# Designing a nanobody against a PqqD family protein

A tyrosine stands out on the strands of the PqqD family protein from Methylomarinovum, offering a binder an aromatic ring beside a patch of leucines and a valine. A glutamine adds a polar group to this surface, and the adjoining loops carry acidic residues.

Target sequence: MNRQQRYHIPDYVLFQQLENETVLLNLEDGYYYGLDDLGTRIWQMLKQGDSLGECLEWILENYEVSPEQAEKDLEALIRHMTEKGLIEPAGS

Starting nanobody (VHH): QVQLQESGGGSVQPGGSLTLSCAASGYTEDILLMGWFRQAPGKENEGVAAITVETDNITYADSVKGRFTISRDNAKDTVYLRMNSLKPEDTAIYYCASIVIRRGSYRLDAYWGQGTQVTVSS

Computed backbone of the complex, before any changes:
Amino acid sequence: MNRQQRYHIPDYVLFQQLENETVLLNLEDGYYYGLDDLGTRIWQMLKQGDSLGECLEWILENYEVSPEQAEKDLEALIRHMTEKGLIEPAGS
Amino acid sequence: QVQLQESGGGSVQPGGSLTLSCAASGYTEDILLMGWFRQAPGKENEGVAAITVETDNITYADSVKGRFTISRDNAKDTVYLRMNSLKPEDTAIYYCASIVIRRGSYRLDAYWGQGTQVTVSS
């Protein structure tokens, strides 16, 4: 994992937060995705410009999980959102 | 359950204008966002415009920016698509869509209207 990597939200992605969850819509293809409370917090951090390393640190501070499992789970979330066009790498 | 009813489609000449309406009924308090999609003959469905219900954030497809305007009636659960400077490539069936959250389970569902035809030709 590149811990310095940052992301931005494409202009064609809409979001709406309801309580502790978020819906994302990619207008280009109609794909929509729901984030639970953990996913919502990570997404908010990415939107603010936080790096993957900062996201990982937040997970480890707030959850009882091994660093290896937290990194795996974060990578899977980032891969999924990137593949569906919901986020893009910044500074590419 | 949410039901969507489109109206306002028709035939116009290039350069003309139309306004589409989409009225939502049923459990409309659960709607998070509404939008317009279109499908031209032989092409896949594509997004045109969408708006969030609570925050009125809007996005458009690049192909319609500056020509189309999405808006919402705050009290009536109705979304509009004002289409100006229409081109032959805008010819399609236009569908209204909504994304709703089911209270209690927090599951997302999408609902679609039946579609309204827009034809732009001389």

All structures and binding outcomes described here are computed, and none comes from an experiment. Residues are numbered sequentially along each chain, without an antibody numbering scheme.

In the starting model, the nanobody's CDR3 places I99, L108 and A110 against target Y32. From CDR1, L32 meets target Q16 and V23, while L33 meets target L25. CDR2 covers target L14 and Q16, and the framework reaches target L27 through the ring of F37 and a backbone hydrogen bond from G47. Each mutant is made from the parent, meaning the best design so far, and is compared with it.

## The tyrosine patch and the CDR2 surface

The substitution I99E is predicted to be severely damaging. In the parent, I99 rests on target L25 and Y32, whereas the mutant has no reliable binding pose. The likely reason is that a carboxylate must shed water to enter this largely nonpolar patch and finds no opposite charge there.

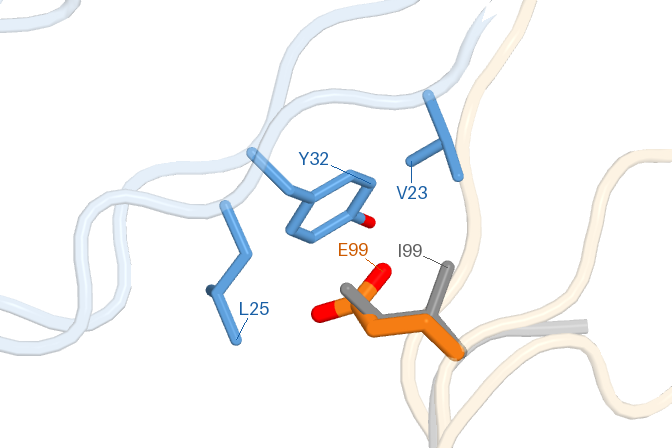
I99E laid onto the parent's pose, with the old side chain in gray, the new one in orange and target V23, L25 and Y32 in blue. The close-ups each come from a single predicted structure, whose polar contacts are dashed; the description keeps to bonds found in a majority of the models.

A50G + D109R + A110L is expected to reduce affinity sharply. In the parent, A50 of CDR2 grazes target L14, L25 and L27, while D109 brushes target Y32 and A110 sits against it. The mutant removes a methyl group, reverses a charge and adds bulk all at once. It cannot be placed confidently on the target, and the blame cannot be divided.

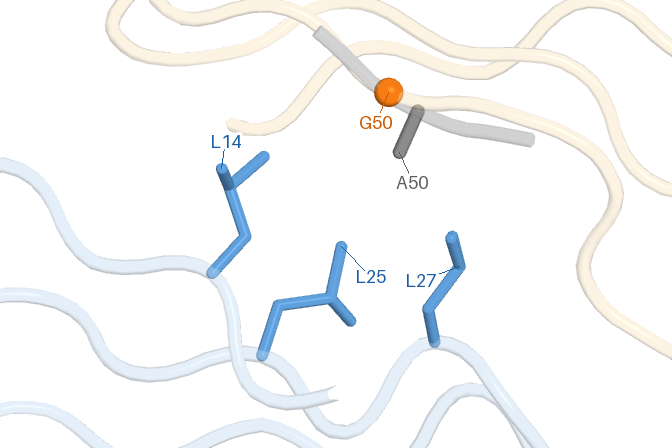
A50G beside target L14, L25 and L27.

The pair V53L + A110V is predicted to be damaging. Position 53 in CDR2 loses its faint contact with target Q16, while V110 meets target Y32 as alanine does. A branched side chain may fit less comfortably against the ring, but these small contact changes do not establish a cause.

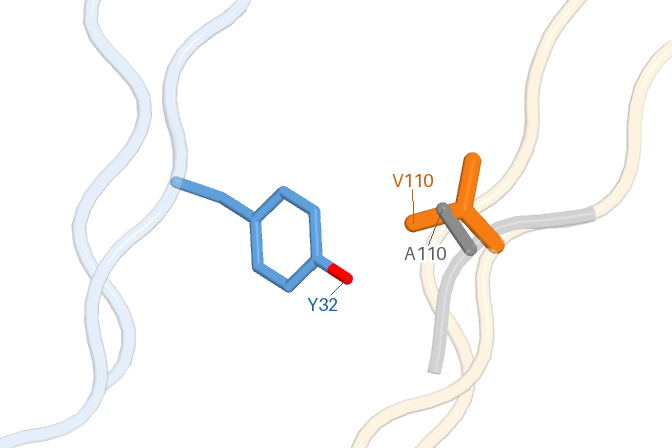
A110V next to target Y32.

I51Y + N57D, both in CDR2, is expected to reduce affinity. Each position only skims target L14, before and after substitution. Elsewhere, binder L33 gains contact with target L14 and V23, and binder F37 with target L25. The contacts therefore do not explain the loss, a reminder that a more extensive interface need not be a better one.

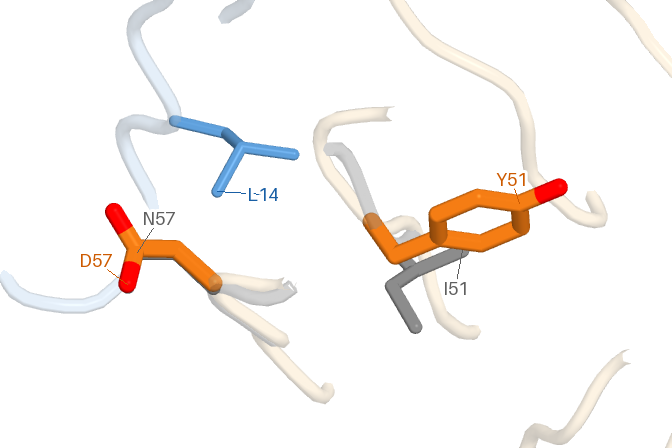
N57D and I51Y near target L14.

T55Y + T59H + A110M is predicted to be highly damaging. Both threonines make hydrogen bonds in the parent: T55 to target Q16, and T59 to the backbone of target D11. T59 also lies against target L14 and L27. No dependable pose emerges for the mutant. Larger rings may be unable to reproduce these short polar links, although methionine beside target Y32 could also contribute.

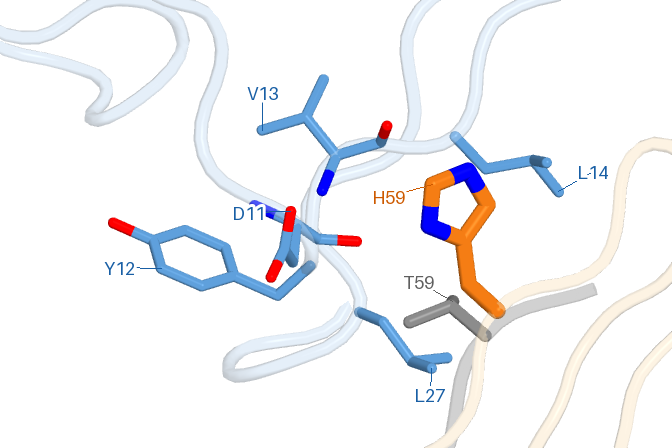
T59H among target D11, Y12, V13, L14 and L27.

Combining N57V + T59A + I99V is expected to reduce affinity greatly. N57 is marginal to the interface, but alanine at 59 lacks the hydroxyl that bonds to target D11, and valine at 99 offers one less carbon to target L25 and Y32. The modelled complex becomes uncertain, plausibly because established contacts are trimmed away.

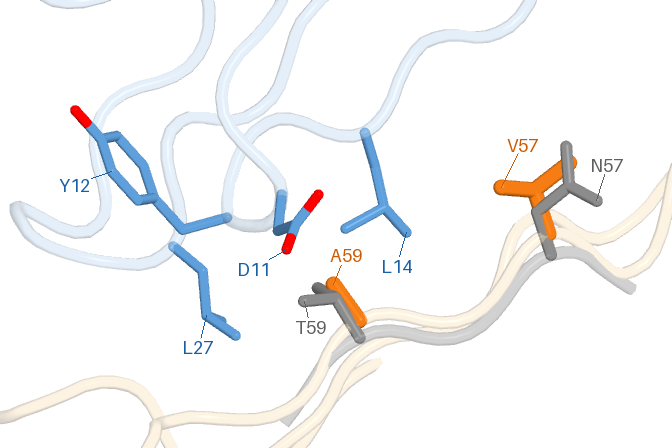
T59A and N57V with target D11, Y12, L14 and L27.

## CDR3 and the central strands

L108M is predicted to be tolerated, with no clear gain or loss. Methionine keeps leucine's contacts with target V23 and Y32, reaches target G34, and forms a backbone hydrogen bond to target Y32. Binder I99 also picks up target V23, and I101 picks up target E21. The position seems to accept another hydrophobic shape, but the substitution is not carried forward.

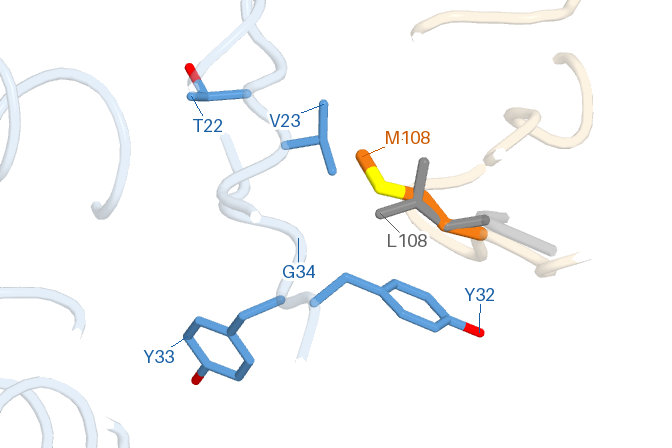
L108M alongside target T22, V23, Y32, Y33 and G34.

I101Y + R103L is expected to leave affinity about unchanged. Both original CDR3 residues contact target L18. Tyrosine extends this to target E21 and V23 and forms a hydrogen bond with that glutamate, while leucine adds target E19 and E21. Binder L33 also gains target L14. The cost of partly covering acidic groups may offset the extra packing, and the parent is retained.

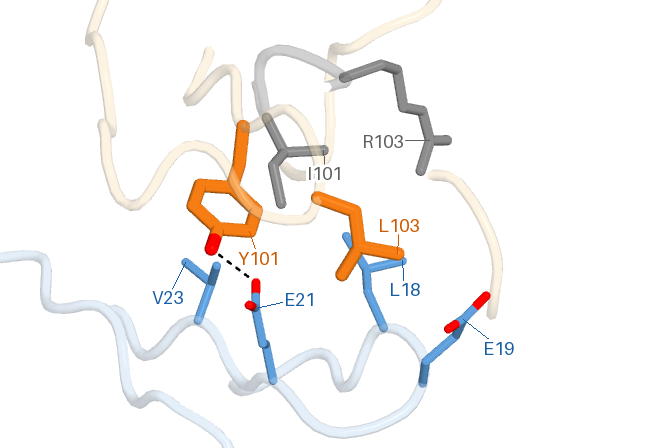
I101Y and R103L with target L18, E19, E21 and V23.

On its own, I99N is predicted to be severely damaging. Isoleucine's packing against target L25 and Y32 gives way to a complex with no trustworthy pose. Asparagine is neutral and of broadly similar size, so charge cannot account for both this result and I99E. Loss of hydrophobic surface is the simpler inference.

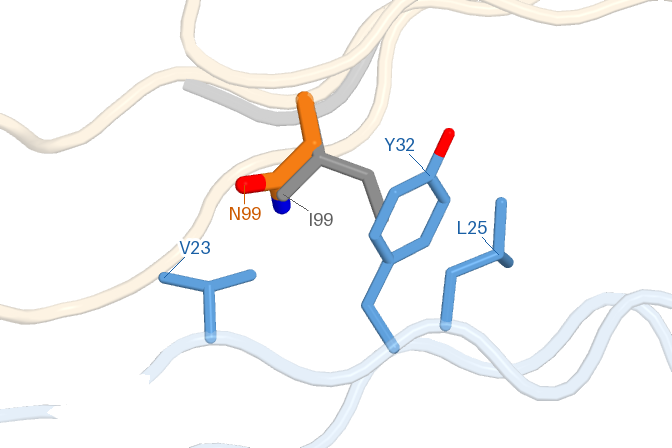
I99N facing target V23, L25 and Y32.

The mutant T59F + I99M is expected to reduce affinity steeply. Phenylalanine has no hydroxyl for the backbone of target D11, and methionine puts a flexible, unbranched chain where isoleucine meets target L25 and Y32. Both new residues are hydrophobic, yet the binding mode is unresolved. Either could be responsible.

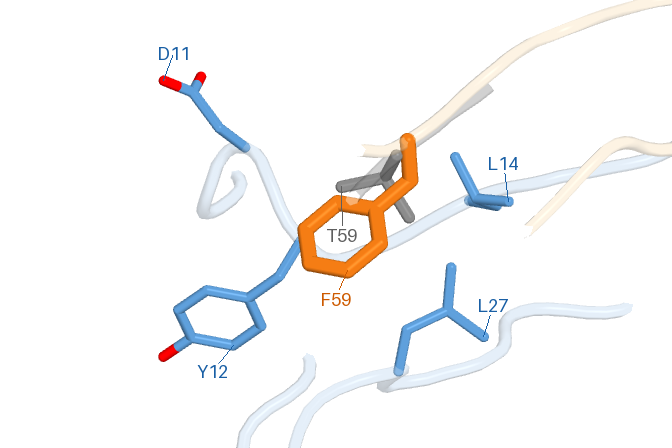
T59F near target D11, Y12, L14 and L27.

A50P + I99L is predicted to be strongly damaging. Proline may distort the backbone where A50 lightly touches target L14, L25 and L27. Leucine preserves the volume of I99 but moves its branch point, which could alter the fit against target L25 and Y32. The mutant has no convincing pose, and the two effects cannot be separated. The starting design remains the parent.

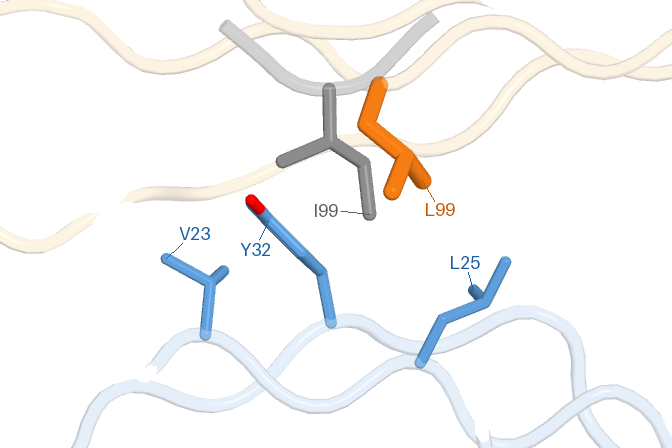
I99L beside target V23, L25 and Y32.

## CDR1 and the neighbouring loops

L32V + E54D + L108I is expected to enhance affinity, and this mutant becomes the parent. Binder V32 retains target Q16 and V23 and adds target L18, while I108 retains target V23 and Y32 and adds target G34. D54 stays peripheral, grazing target Q16 and L18 where glutamate grazes Q16 and Q17.

The neighbours adjust too, with binder L33 reaching target L14 and I101 reaching target E21 and V23. Reshaping side chains while preserving their chemistry may let the loops settle more closely, although no single substitution can take the credit.

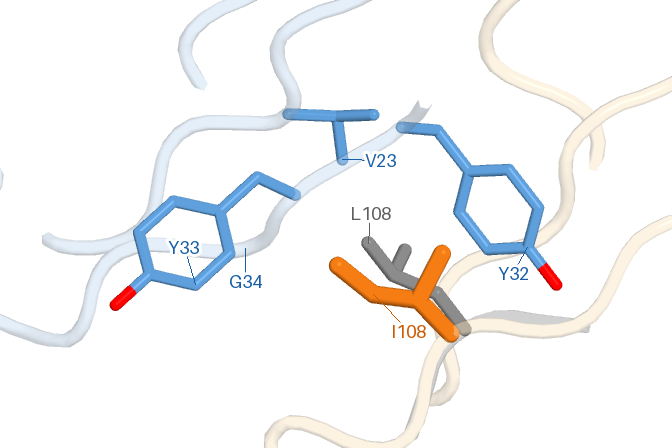
L108I with target V23, Y32, Y33 and G34.

Against this new parent, L33Y + D109F is predicted to be severely damaging. Binder L33 lies on target L14 in the parent, and D109 has only a glancing contact with target Y32. With aromatic rings at both positions, no reliable pose is found. Crowding against the target's strands is one possible cause.

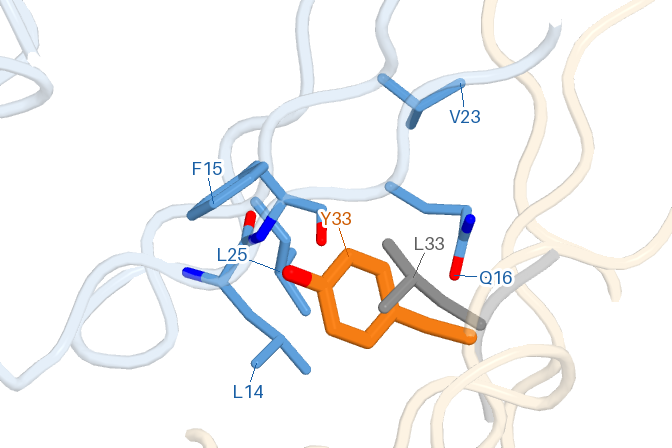
L33Y laid onto the parent's pose, near target L14, F15, Q16, V23 and L25.

T59F + G104R + Y106N is expected to reduce affinity by a wide margin. In the parent, T59 bonds to target D11 and contacts target Y12, L14 and L27. In CDR3, the G104 backbone bonds to target E21, and Y106 leans on target E21 and D36. The mutant gives up a hydroxyl at 59, glycine's backbone freedom and an aromatic ring at 106. Any of these losses might explain its uncertain placement.

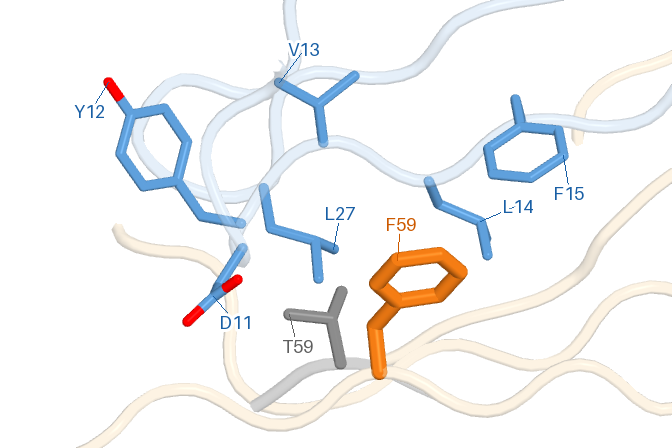
T59F among target D11, Y12, V13, L14, F15 and L27.

The combination L33R + R103L + Y106L is predicted to be highly damaging. The replaced residues contact target L14, target L18, and target E21 and D36, respectively, and the mutant lacks a well-defined pose. Because R103L is tolerated alongside I101Y, suspicion falls more on the new charge beside target L14 or the loss of the Y106 ring.

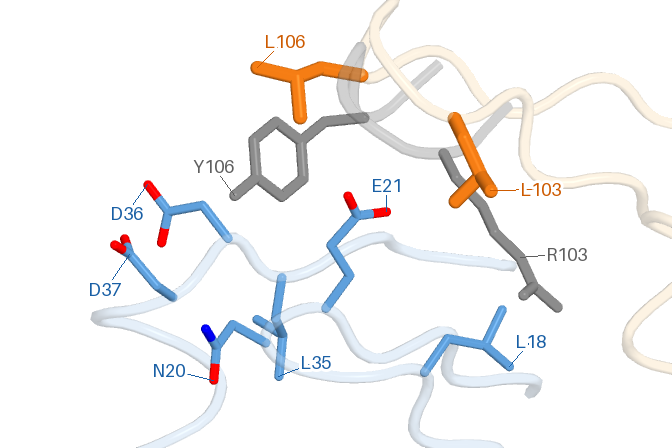
Y106L and R103L laid onto the parent's pose, with target L18, N20, E21, L35, D36 and D37.

L33I is predicted to be advantageous and is carried forward. Isoleucine keeps the contact with target L14 and adds target L25, although binder V32 loses touch with target Q16. Here the gain belongs to a single substitution. Since leucine and isoleucine are isomers, shape is the likely explanation: branching nearer the backbone seems to suit this leucine patch.

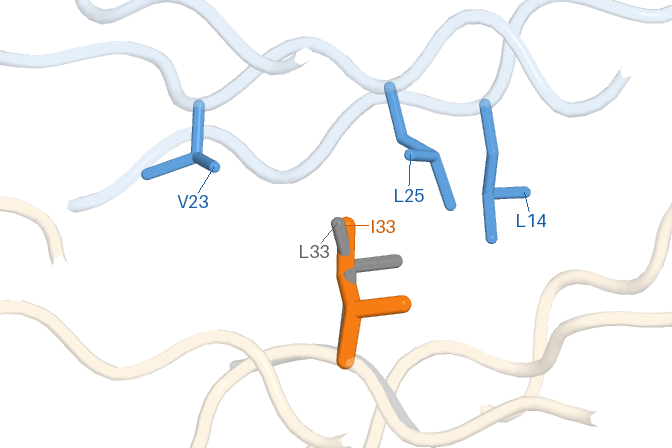
L33I against target L14, V23 and L25.

## The glutamine and the acidic rim

D54L + I101F is expected to enhance affinity, and both substitutions pass into the parent. Whereas D54 hardly engages the target, L54 lies against target Q16 and makes a backbone hydrogen bond to it. F101 keeps target L18 and V23 and extends to target E21. Both changes plausibly improve packing at the rim. However, tyrosine at 101 reaches the same residues in an earlier mutant without net benefit, so the ring alone cannot be credited.

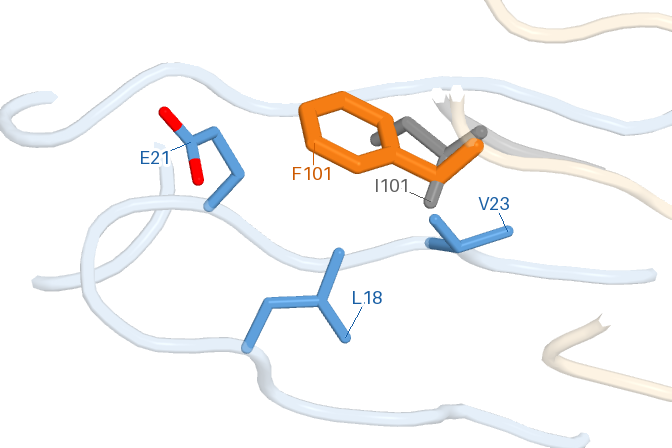
I101F beside target L18, E21 and V23.

T59L is predicted to be damaging and is not kept. Leucine preserves the contacts with target L14 and L27 and adds target Y12 and V13, but the hydrogen bond to the backbone of target D11 disappears. Extra nonpolar contact apparently fails to repay that loss. This reading also fits the poor outcomes of the mutants carrying histidine, alanine or phenylalanine here.

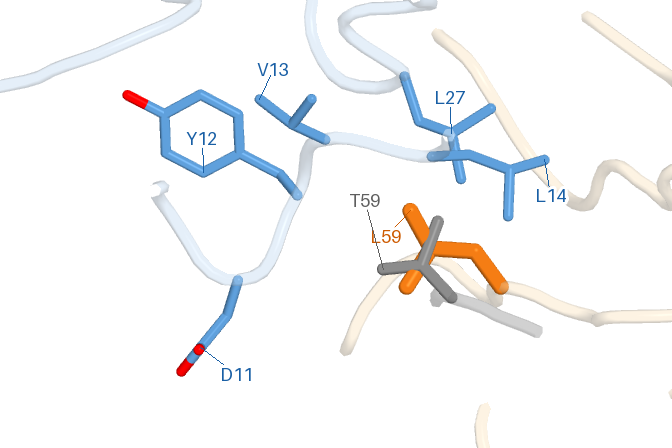
T59L with target D11, Y12, V13, L14 and L27.

## The whole interface

The best design overall is the parent formed by the D54L + I101F mutant. Relative to the starting nanobody it carries L32V + L33I + E54L + I101F + L108I. Its interface is modelled with confidence, and together these substitutions are expected to enhance affinity greatly.

Final sequence: QVQLQESGGGSVQPGGSLTLSCAASGYTEDIVIMGWFRQAPGKENEGVAAITVLTDNITYADSVKGRFTISRDNAKDTVYLRMNSLKPEDTAIYYCASIVFRRGSYRIDAYWGQGTQVTVSS

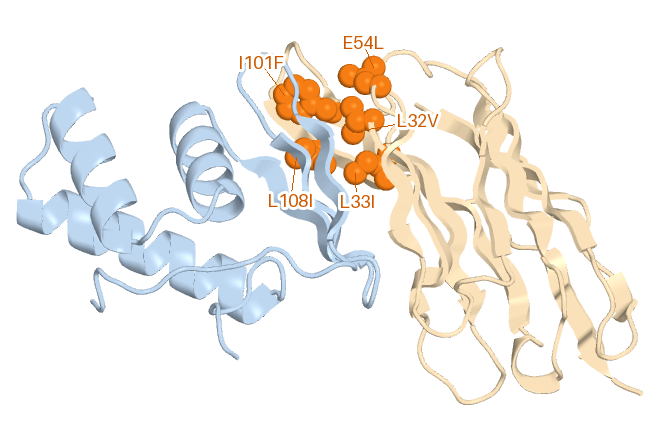
The final complex, with the target in pale blue, the binder in pale orange and side chains that differ from the start as orange spheres.

The predictions favor a binder that covers target V23, L25 and Y32 with branched aliphatic side chains. The evidence is clearest for isoleucine at binder positions 33 and 99, while V32 and I108 are supported as part of a group. At the rim, the favored pair is L54 on target Q16 and F101 across target L18, E21 and V23.

Around this core, the models favor threonine at 59, which both packs against target leucines and bonds to the backbone of target D11. The best design also retains T52 and T55 at target Q16, Y106 at target E21, a small A110 at target Y32, and framework F37 and G47 at target L27, although none of these is tested alone.

The clearest things to avoid are a polar or charged residue at 99 and the exchange of threonine's hydroxyl at 59 for hydrophobic bulk. Tyrosine or arginine at 33, larger residues at 110 and even conservative replacements of I99 also warrant caution, since they appear only in combinations predicted to be damaging.